Mutations in a nanobody against a Hyphomicrobium protein

The target is a homing endonuclease LAGLIDADG domain-containing protein from Hyphomicrobium.

Target sequence: MTQQESLGAGLRGPFDLAADTIEEELVENCPGAYALGFIDNLGRFSITFVGSDGSDLKSILKQRIGTASQFKFRHFAQPQQAFEKECEMFHQFMPVGNFLHPARPAGTDWTCPRCRR

Starting nanobody, numbered sequentially along the chain: QVQLQESGGGLVQPGGSLRLSCAASGFTFSELIMYWVRQAPEKGLEWVSTIDGRGGRKYYKDSVKGRFTVSRDNAKNTLYLQMNSLKPEDAAQYYCATIDDEYGSQTYRGQGTQVTVSS

Predicted complex (target, then binder):
């Protein structure tokens, strides 16, 4: 059994990427990480983009409306946890929409737990 | 600055075809995933199609699969949506969009182009 399967199960969702759903499910002013995608022909959530925000994941997801049909997410207590989760998902899923490794947020010395960037 | 300009919308009969274009500038077009998004009156923005940077992977909302084809010409910095077998429920303002995945990650959309399907 691999860590990748466990990490996938650590996100809530999928939810419709829509304003009312985001309003209902997410907490304001809370860090988090997310995956955007769609449900494929086999009923699986197929990820096209991953991201995080250290301040307000809810606001970021509202900004993403229209770029996917559905999303998964997880809030974290600390902004660094959100960044590290984004990095893990980037390496695990190699999403077609993420061309660059996640950038560390300005003013931090945080590193990716998979590749130490 | 990221700029996206849609064109090619118009009025068509059900079963008709249209080809939408999206001219892009201000970023490395070939490196970013592109999206087609639409909004019908009194509805929210709705995902239609996605194409990766090199055009190898294409994704469609179920209701348009088999009727719409997304493509891109990276030499011309242009995204396309070929829409065939149009239905009244396809009538909407159509936008191209991208997520700039550099620091600060921003979603950009153009001003849109109107597709009207009349019976």
């Amino acid at each position: 059994m691999t860590q990748q399967e466990s990490l996938g199960a650590g996100l809530r969702g999928p939810f419709d990427l829509a304003a009312d759903t985001i309003e209902e499910e997410l907490v304001e002013n809370c860090p988090g990480a997310y995956a955007l995608g769609f449900i494929d022909n086999l009923g699986r959530f197929s990820i096209t983009f991953v991201g995080s925000d250290g301040s307000d994941l809810k606001s970021i997801l509202k900004q993403r409306i229209g770029t996917a049909s559905q999303f998964k997410f997880r809030h974290f207590a600390q902004p660094q946890q959100a960044f590290e989760k984004e990095c893990e998902m980037f390496h695990q899923f190699m999403p077609v929409g993420n061309f660059l490794h996640p950038a560390r947020p300005a003013g931090t010395d945080w590193t990716c737990p998979r590749c130490r960037r | 600055q990221v700029q996206l300009q849609e064109s090619g919308g118009g009025l068509v009969q059900p079963g008709g075809s249209l080809r939408l274009s999206c001219a892009a500038s201000g970023f490395t077009f070939s490196e970013l995933i592109m999206y087609w998004v639409r909004q019908a009156p009194e509805k929210g923005l709705e995902w239609v199609s996605t194409i990766d940077g090199r055009g190898g992977r294409k994704y469609y909302k179920d209701s348009v699969k088999g009727r719409f084809t997304v493509s891109r010409d990276n030499a011309k910095n242009t995204l396309y949506l070929q829409m065939n077998s149009l239905k009244p429920e396809d009538a909407a303002q159509y936008y191209c969009a991208t997520i700039d995945d550099e620091y600060g990650s921003q979603t950009y959309r153009g001003q849109g182009t109107q597709v009207t399907v009349s019976s």

All structures and binding outcomes here are computed predictions, and none has been checked by experiment.

The first variant, I99E in the nanobody's CDR3, is predicted to weaken binding greatly. In the starting design, which serves as the baseline, I99 lies against target F49, R64 and T67. With glutamate, no reliable binding pose emerges, probably because burying a charge beside a phenyl ring costs more than the nearby arginine can repay.

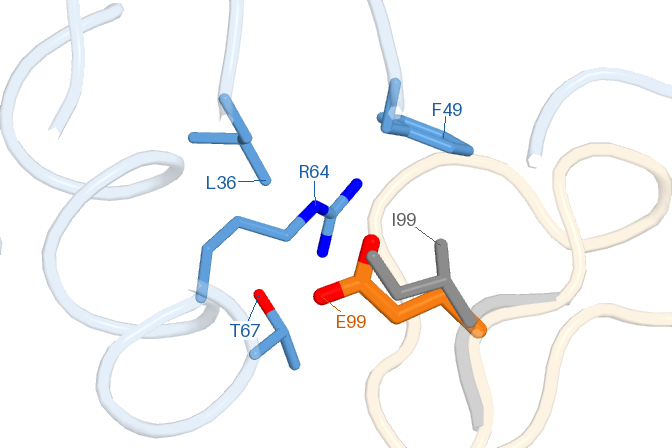
I99E laid onto the baseline pose, with the old side chain gray, the new one orange, and target L36, F49, R64 and T67 blue. Only one of the repeated predictions is pictured each time, with dashes for its possible hydrogen bonds; only those that persist from model to model count as bonds in the text.

G53V, in CDR2, is computed to be strongly unfavorable. The glycine has no consistent contact with the target, yet the valine variant cannot be placed with confidence. The contacts do not explain this, though the loop may need a backbone shape that glycine adopts easily.

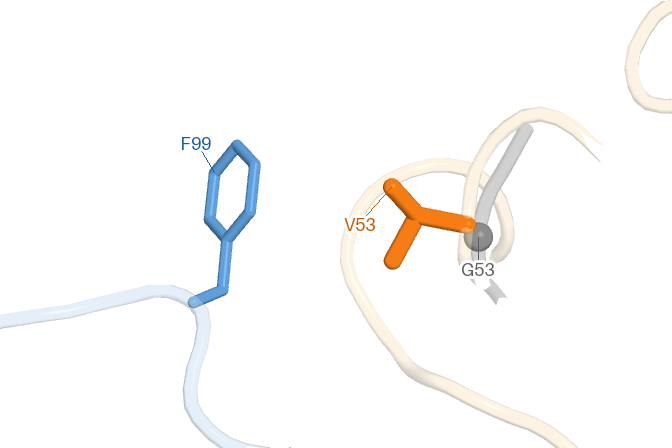
G53V shown with target F99.

With I99W in CDR3, predicted affinity is lower. Tryptophan keeps the contacts with target F49, R64 and T67 and reaches L36. Elsewhere, binder D52 meets target V96, and binder D101 comes close to the like-charged target E86. That repulsion, or the bulk of the ring, may outweigh the added packing.

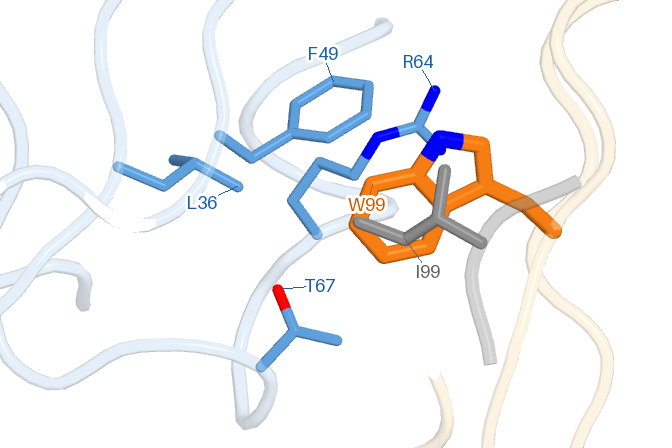
I99W among target L36, F49, R64 and T67.

The CDR1 variant Y35R is expected to be a much weaker binder. The tyrosine rests on target T67, and arginine leaves the complex without a dependable pose. A flexible, charged side chain seems a poor substitute for a flat ring against this target loop.

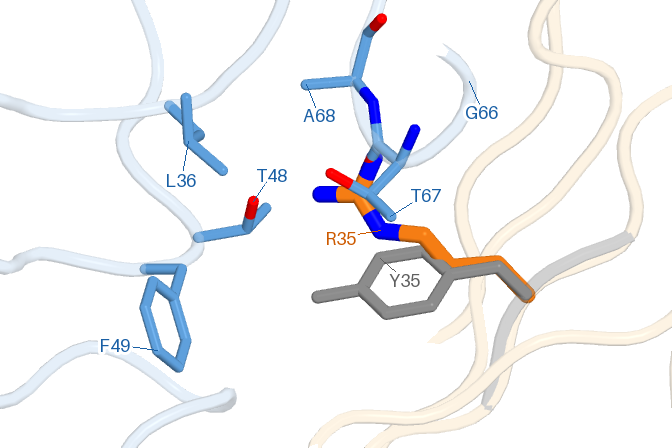
Y35R laid onto the baseline pose, with target T48, F49, G66, T67 and A68.

E31R, also in CDR1, is predicted to strengthen binding greatly and becomes the baseline. Both side chains lie against target F99, and a hydrogen bond from binder R109 to the backbone of target I65 is lost, so the gain does not come from a new partner. A plausible reason is that the electron-rich face of an aromatic ring attracts a cation and is a poor neighbor for a carboxylate.

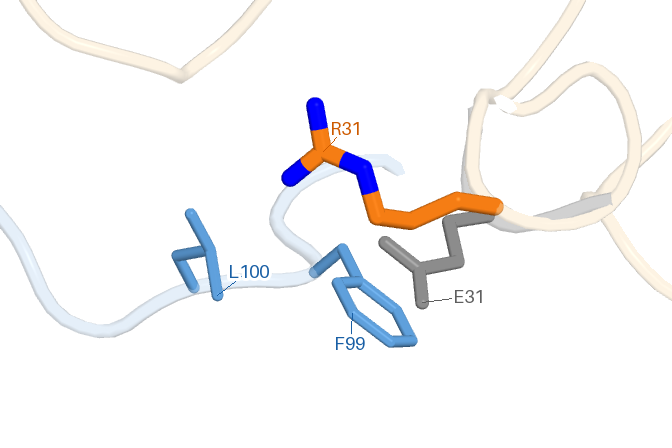
E31R beside target F99 and L100.

Predicted binding is far weaker with T107A in CDR3. The threonine touches target Q63 and hydrogen-bonds to its backbone and to R64, both in a helix. Alanine has no hydroxyl for such bonds, which may be why the variant has no credible pose.

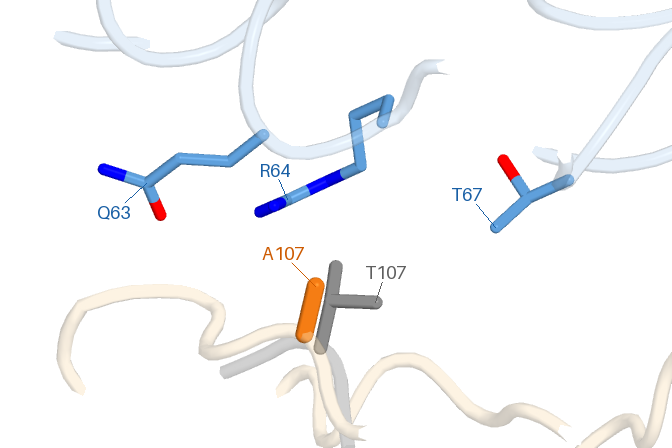
T107A near target Q63, R64 and T67.

I33F in CDR1 lowers predicted affinity sharply. Phenylalanine retains the contacts with target V96 and G97 and adds T48. Binder T50 now meets target F38, while binder W47 loses target T67. The larger ring appears to disturb the neighboring fit, and new contacts do not make up for it.

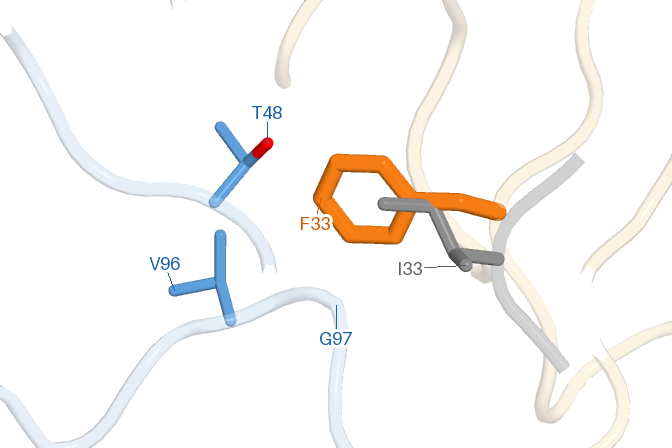
I33F with target T48, V96 and G97.

Back in CDR3, T107N is computed to be highly unfavorable. Asparagine touches target Q63 and R64 and still hydrogen-bonds to R64, but the side-chain bond to the Q63 backbone is gone. Polarity alone seems insufficient, and the exact placement of the threonine hydroxyl probably matters.

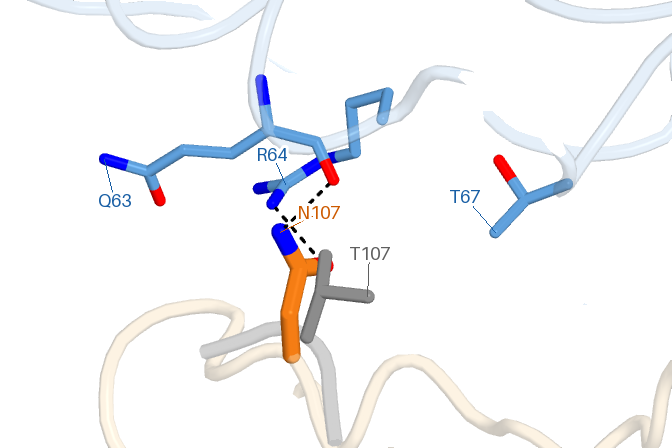
T107N alongside target Q63, R64 and T67.

The CDR1 mutation R31S is predicted to weaken binding substantially. Serine still contacts target F99, as arginine does. Being short and neutral, it presumably covers less of the ring and offers no positive charge to attract it.

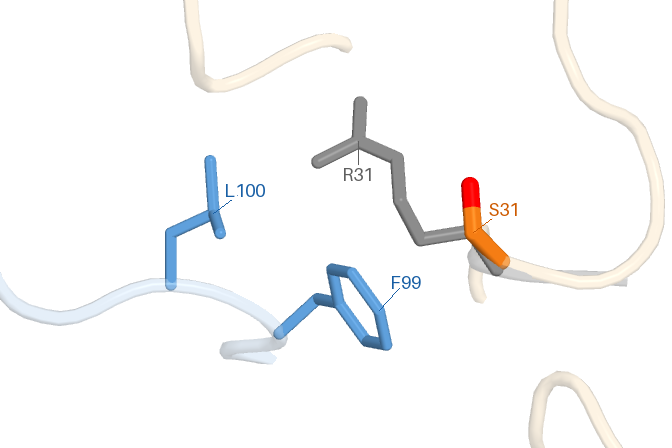
R31S next to target F99 and L100.

At the same position, R31L is expected to give a weaker binder. Leucine also rests on target F99, and it costs less than serine. The series suggests that nonpolar surface is useful against this ring, and that a long, positively charged side chain is better still.

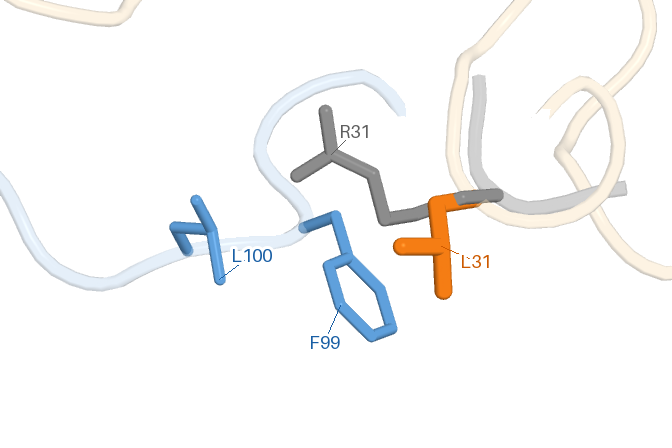
R31L with target F99 and L100.

For Y35D in CDR1, predicted affinity is much lower. The ring that meets target T67 is removed, and the nanobody has no well-defined placement. Since charges of both signs fare badly, the position likely depends on the shape or neutrality of tyrosine.

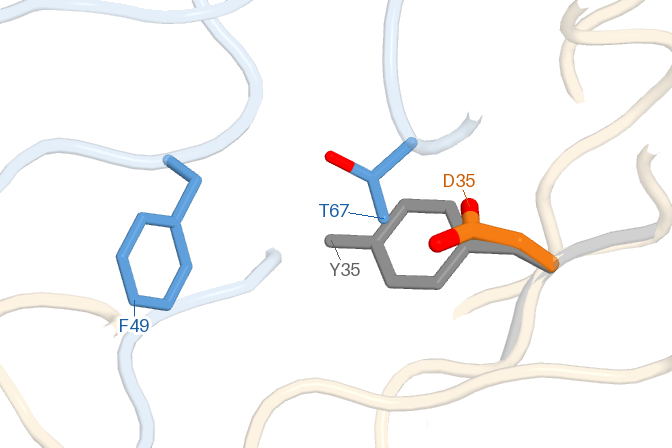
Y35D laid onto the baseline pose, with target F49 and T67.

T107H in CDR3 is predicted to weaken binding severely. No trustworthy pose remains, whereas threonine bonds to target Q63 and R64. Histidine can form hydrogen bonds, but its ring probably cannot put a donor or acceptor where the small hydroxyl sits.

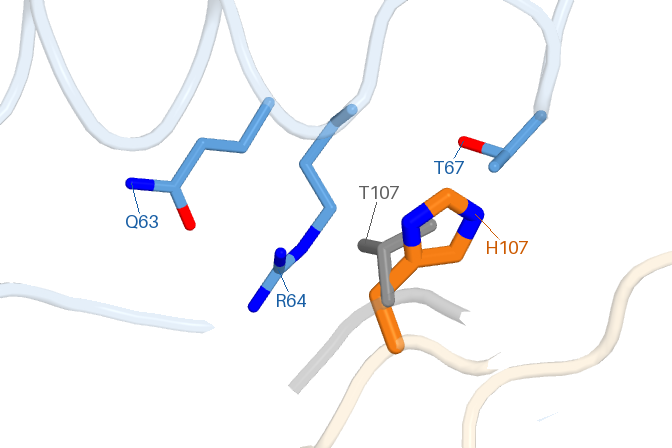
T107H shown with target Q63, R64 and T67.

In CDR2, Y59L is computed to be very unfavorable. In the current baseline the tyrosine spans target F38 and T48, while leucine reaches only F38. The shorter reach and the loss of an aromatic partner for F38 may both contribute.

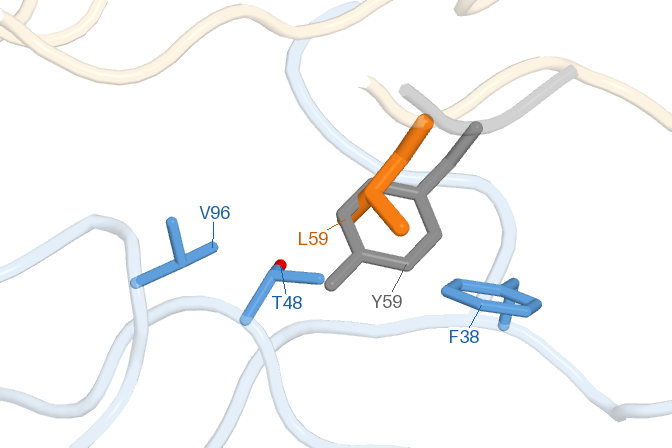
Y59L near target F38, T48 and V96.

Predicted binding is stronger with the CDR2 mutation D52S, which joins E31R in the baseline. Aspartate and serine each only graze target V96, so the contacts offer no clear explanation. Possibly a small neutral group is easier than a carboxylate to accommodate beside a nonpolar residue.

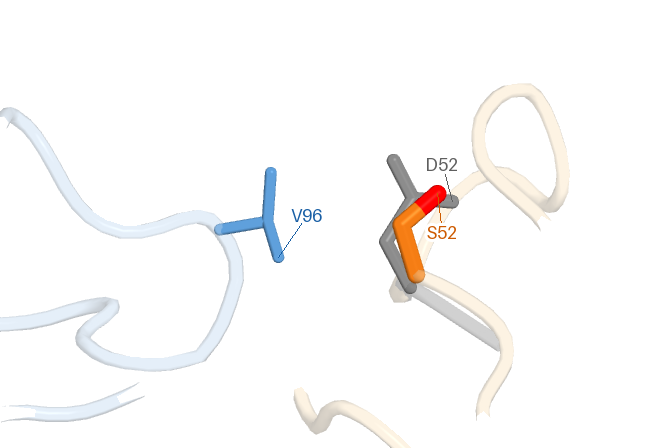
D52S beside target V96.

The CDR3 variant Q106Y is expected to be a far weaker binder. Neither side chain does more than brush target Q63 and R64. However, binder T107 loses its backbone hydrogen bond to target Q63, and binder K65 loses its bond to target N41. The harm looks indirect, perhaps because the ring changes how CDR3 sits.

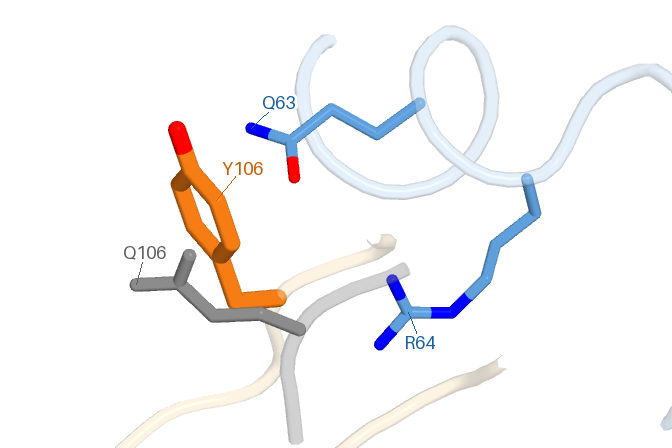
Q106Y with target Q63 and R64.

I33T in CDR1 is computed to be favorable and is carried into the baseline. Isoleucine simply lies against target V96 and G97, whereas threonine keeps the G97 contact and hydrogen-bonds to the V96 backbone. A similarly branched side chain that satisfies a backbone polar group likely explains the gain, which comes despite loss of the bond from binder K65 to target N41.

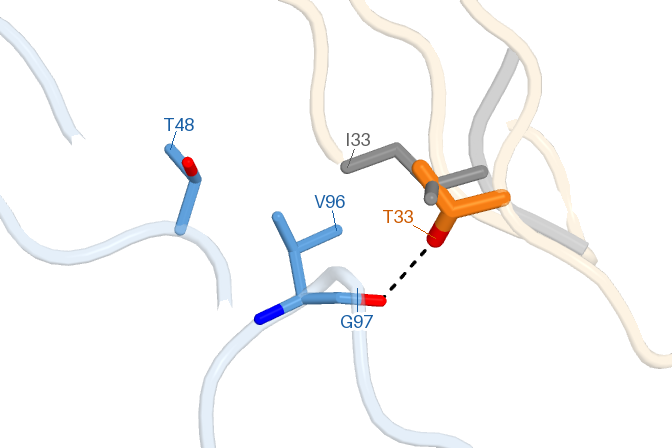
I33T near target T48, V96 and G97.

With S105W in CDR3, predicted affinity is far lower. The backbone hydrogen bond to target R64 survives and tryptophan adds a contact with target F49, but the nanobody moves on the target. Making room for the indole probably compromises the fit elsewhere.

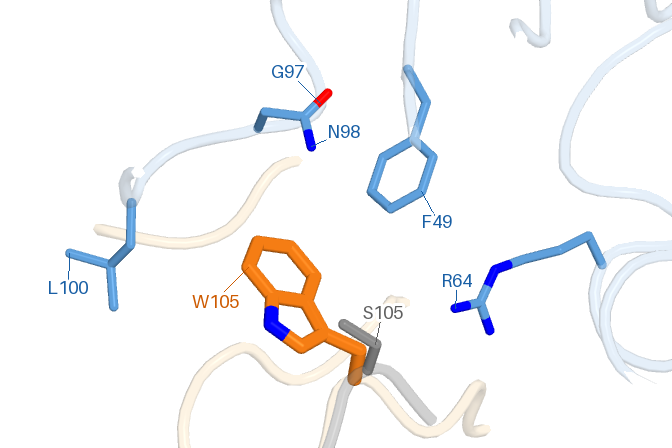
S105W among target F49, R64, G97, N98 and L100.

S52Q in CDR2 is predicted to weaken binding greatly. Serine makes only a glancing contact with target V96, and glutamine yields no convincing pose. Glutamine is neutral like serine but longer than both serine and aspartate, which suggests that space is limited here.

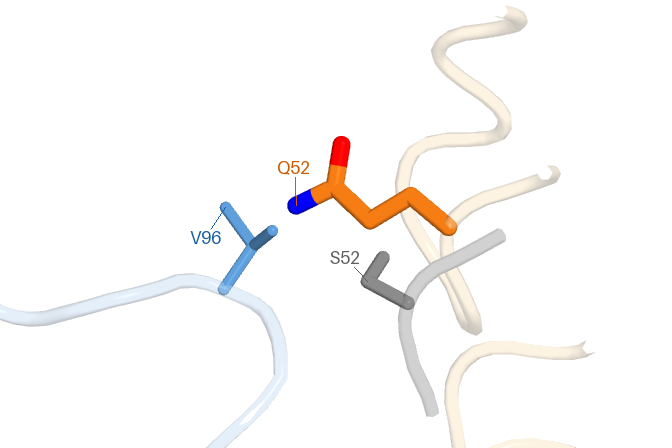
S52Q shown with target V96.

The best design overall carries E31R, I33T and D52S. Its interface is predicted with confidence, and it is expected to be a much stronger binder than the starting nanobody.

Final sequence: QVQLQESGGGLVQPGGSLRLSCAASGFTFSRLTMYWVRQAPEKGLEWVSTISGRGGRKYYKDSVKGRFTVSRDNAKNTLYLQMNSLKPEDAAQYYCATIDDEYGSQTYRGQGTQVTVSS

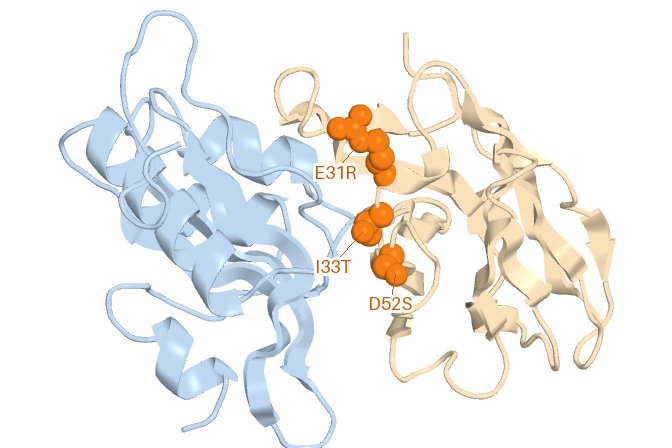
The whole final complex, with the target pale blue, the binder pale orange and the side chains that differ from the start as orange spheres.

The predictions favor a binder that engages two stretches of this target, Q63 to A68 and V96 to L100, together with the strand residues F38 and F49. On the first stretch, they favor threonine at binder 107 for hydrogen bonds to target Q63 and R64, tyrosine at 35 against target T67, and a medium-sized nonpolar residue, isoleucine, at 99 against target F49, R64 and T67. The binder's framework residues V37, L45 and W47 also contact this stretch, although no variant tests them.

On the second stretch, the predictions favor arginine at binder 31 against target F99, threonine at 33 to bond with the target V96 backbone, a small neutral serine at 52, and tyrosine at 59, which spans target F38 and V96 in the final design. Binder R57, D101 and E102 add further, untested contacts here.

They disfavor charge at binder 35, an acid at 99, valine in place of G53, and larger side chains at 33, 52, 99, 105 and 106. The rings introduced at 33, 99 and 105 each reach an extra target residue and still lower predicted affinity, so matching the local chemistry while preserving the pose appears to count for more than adding contacts.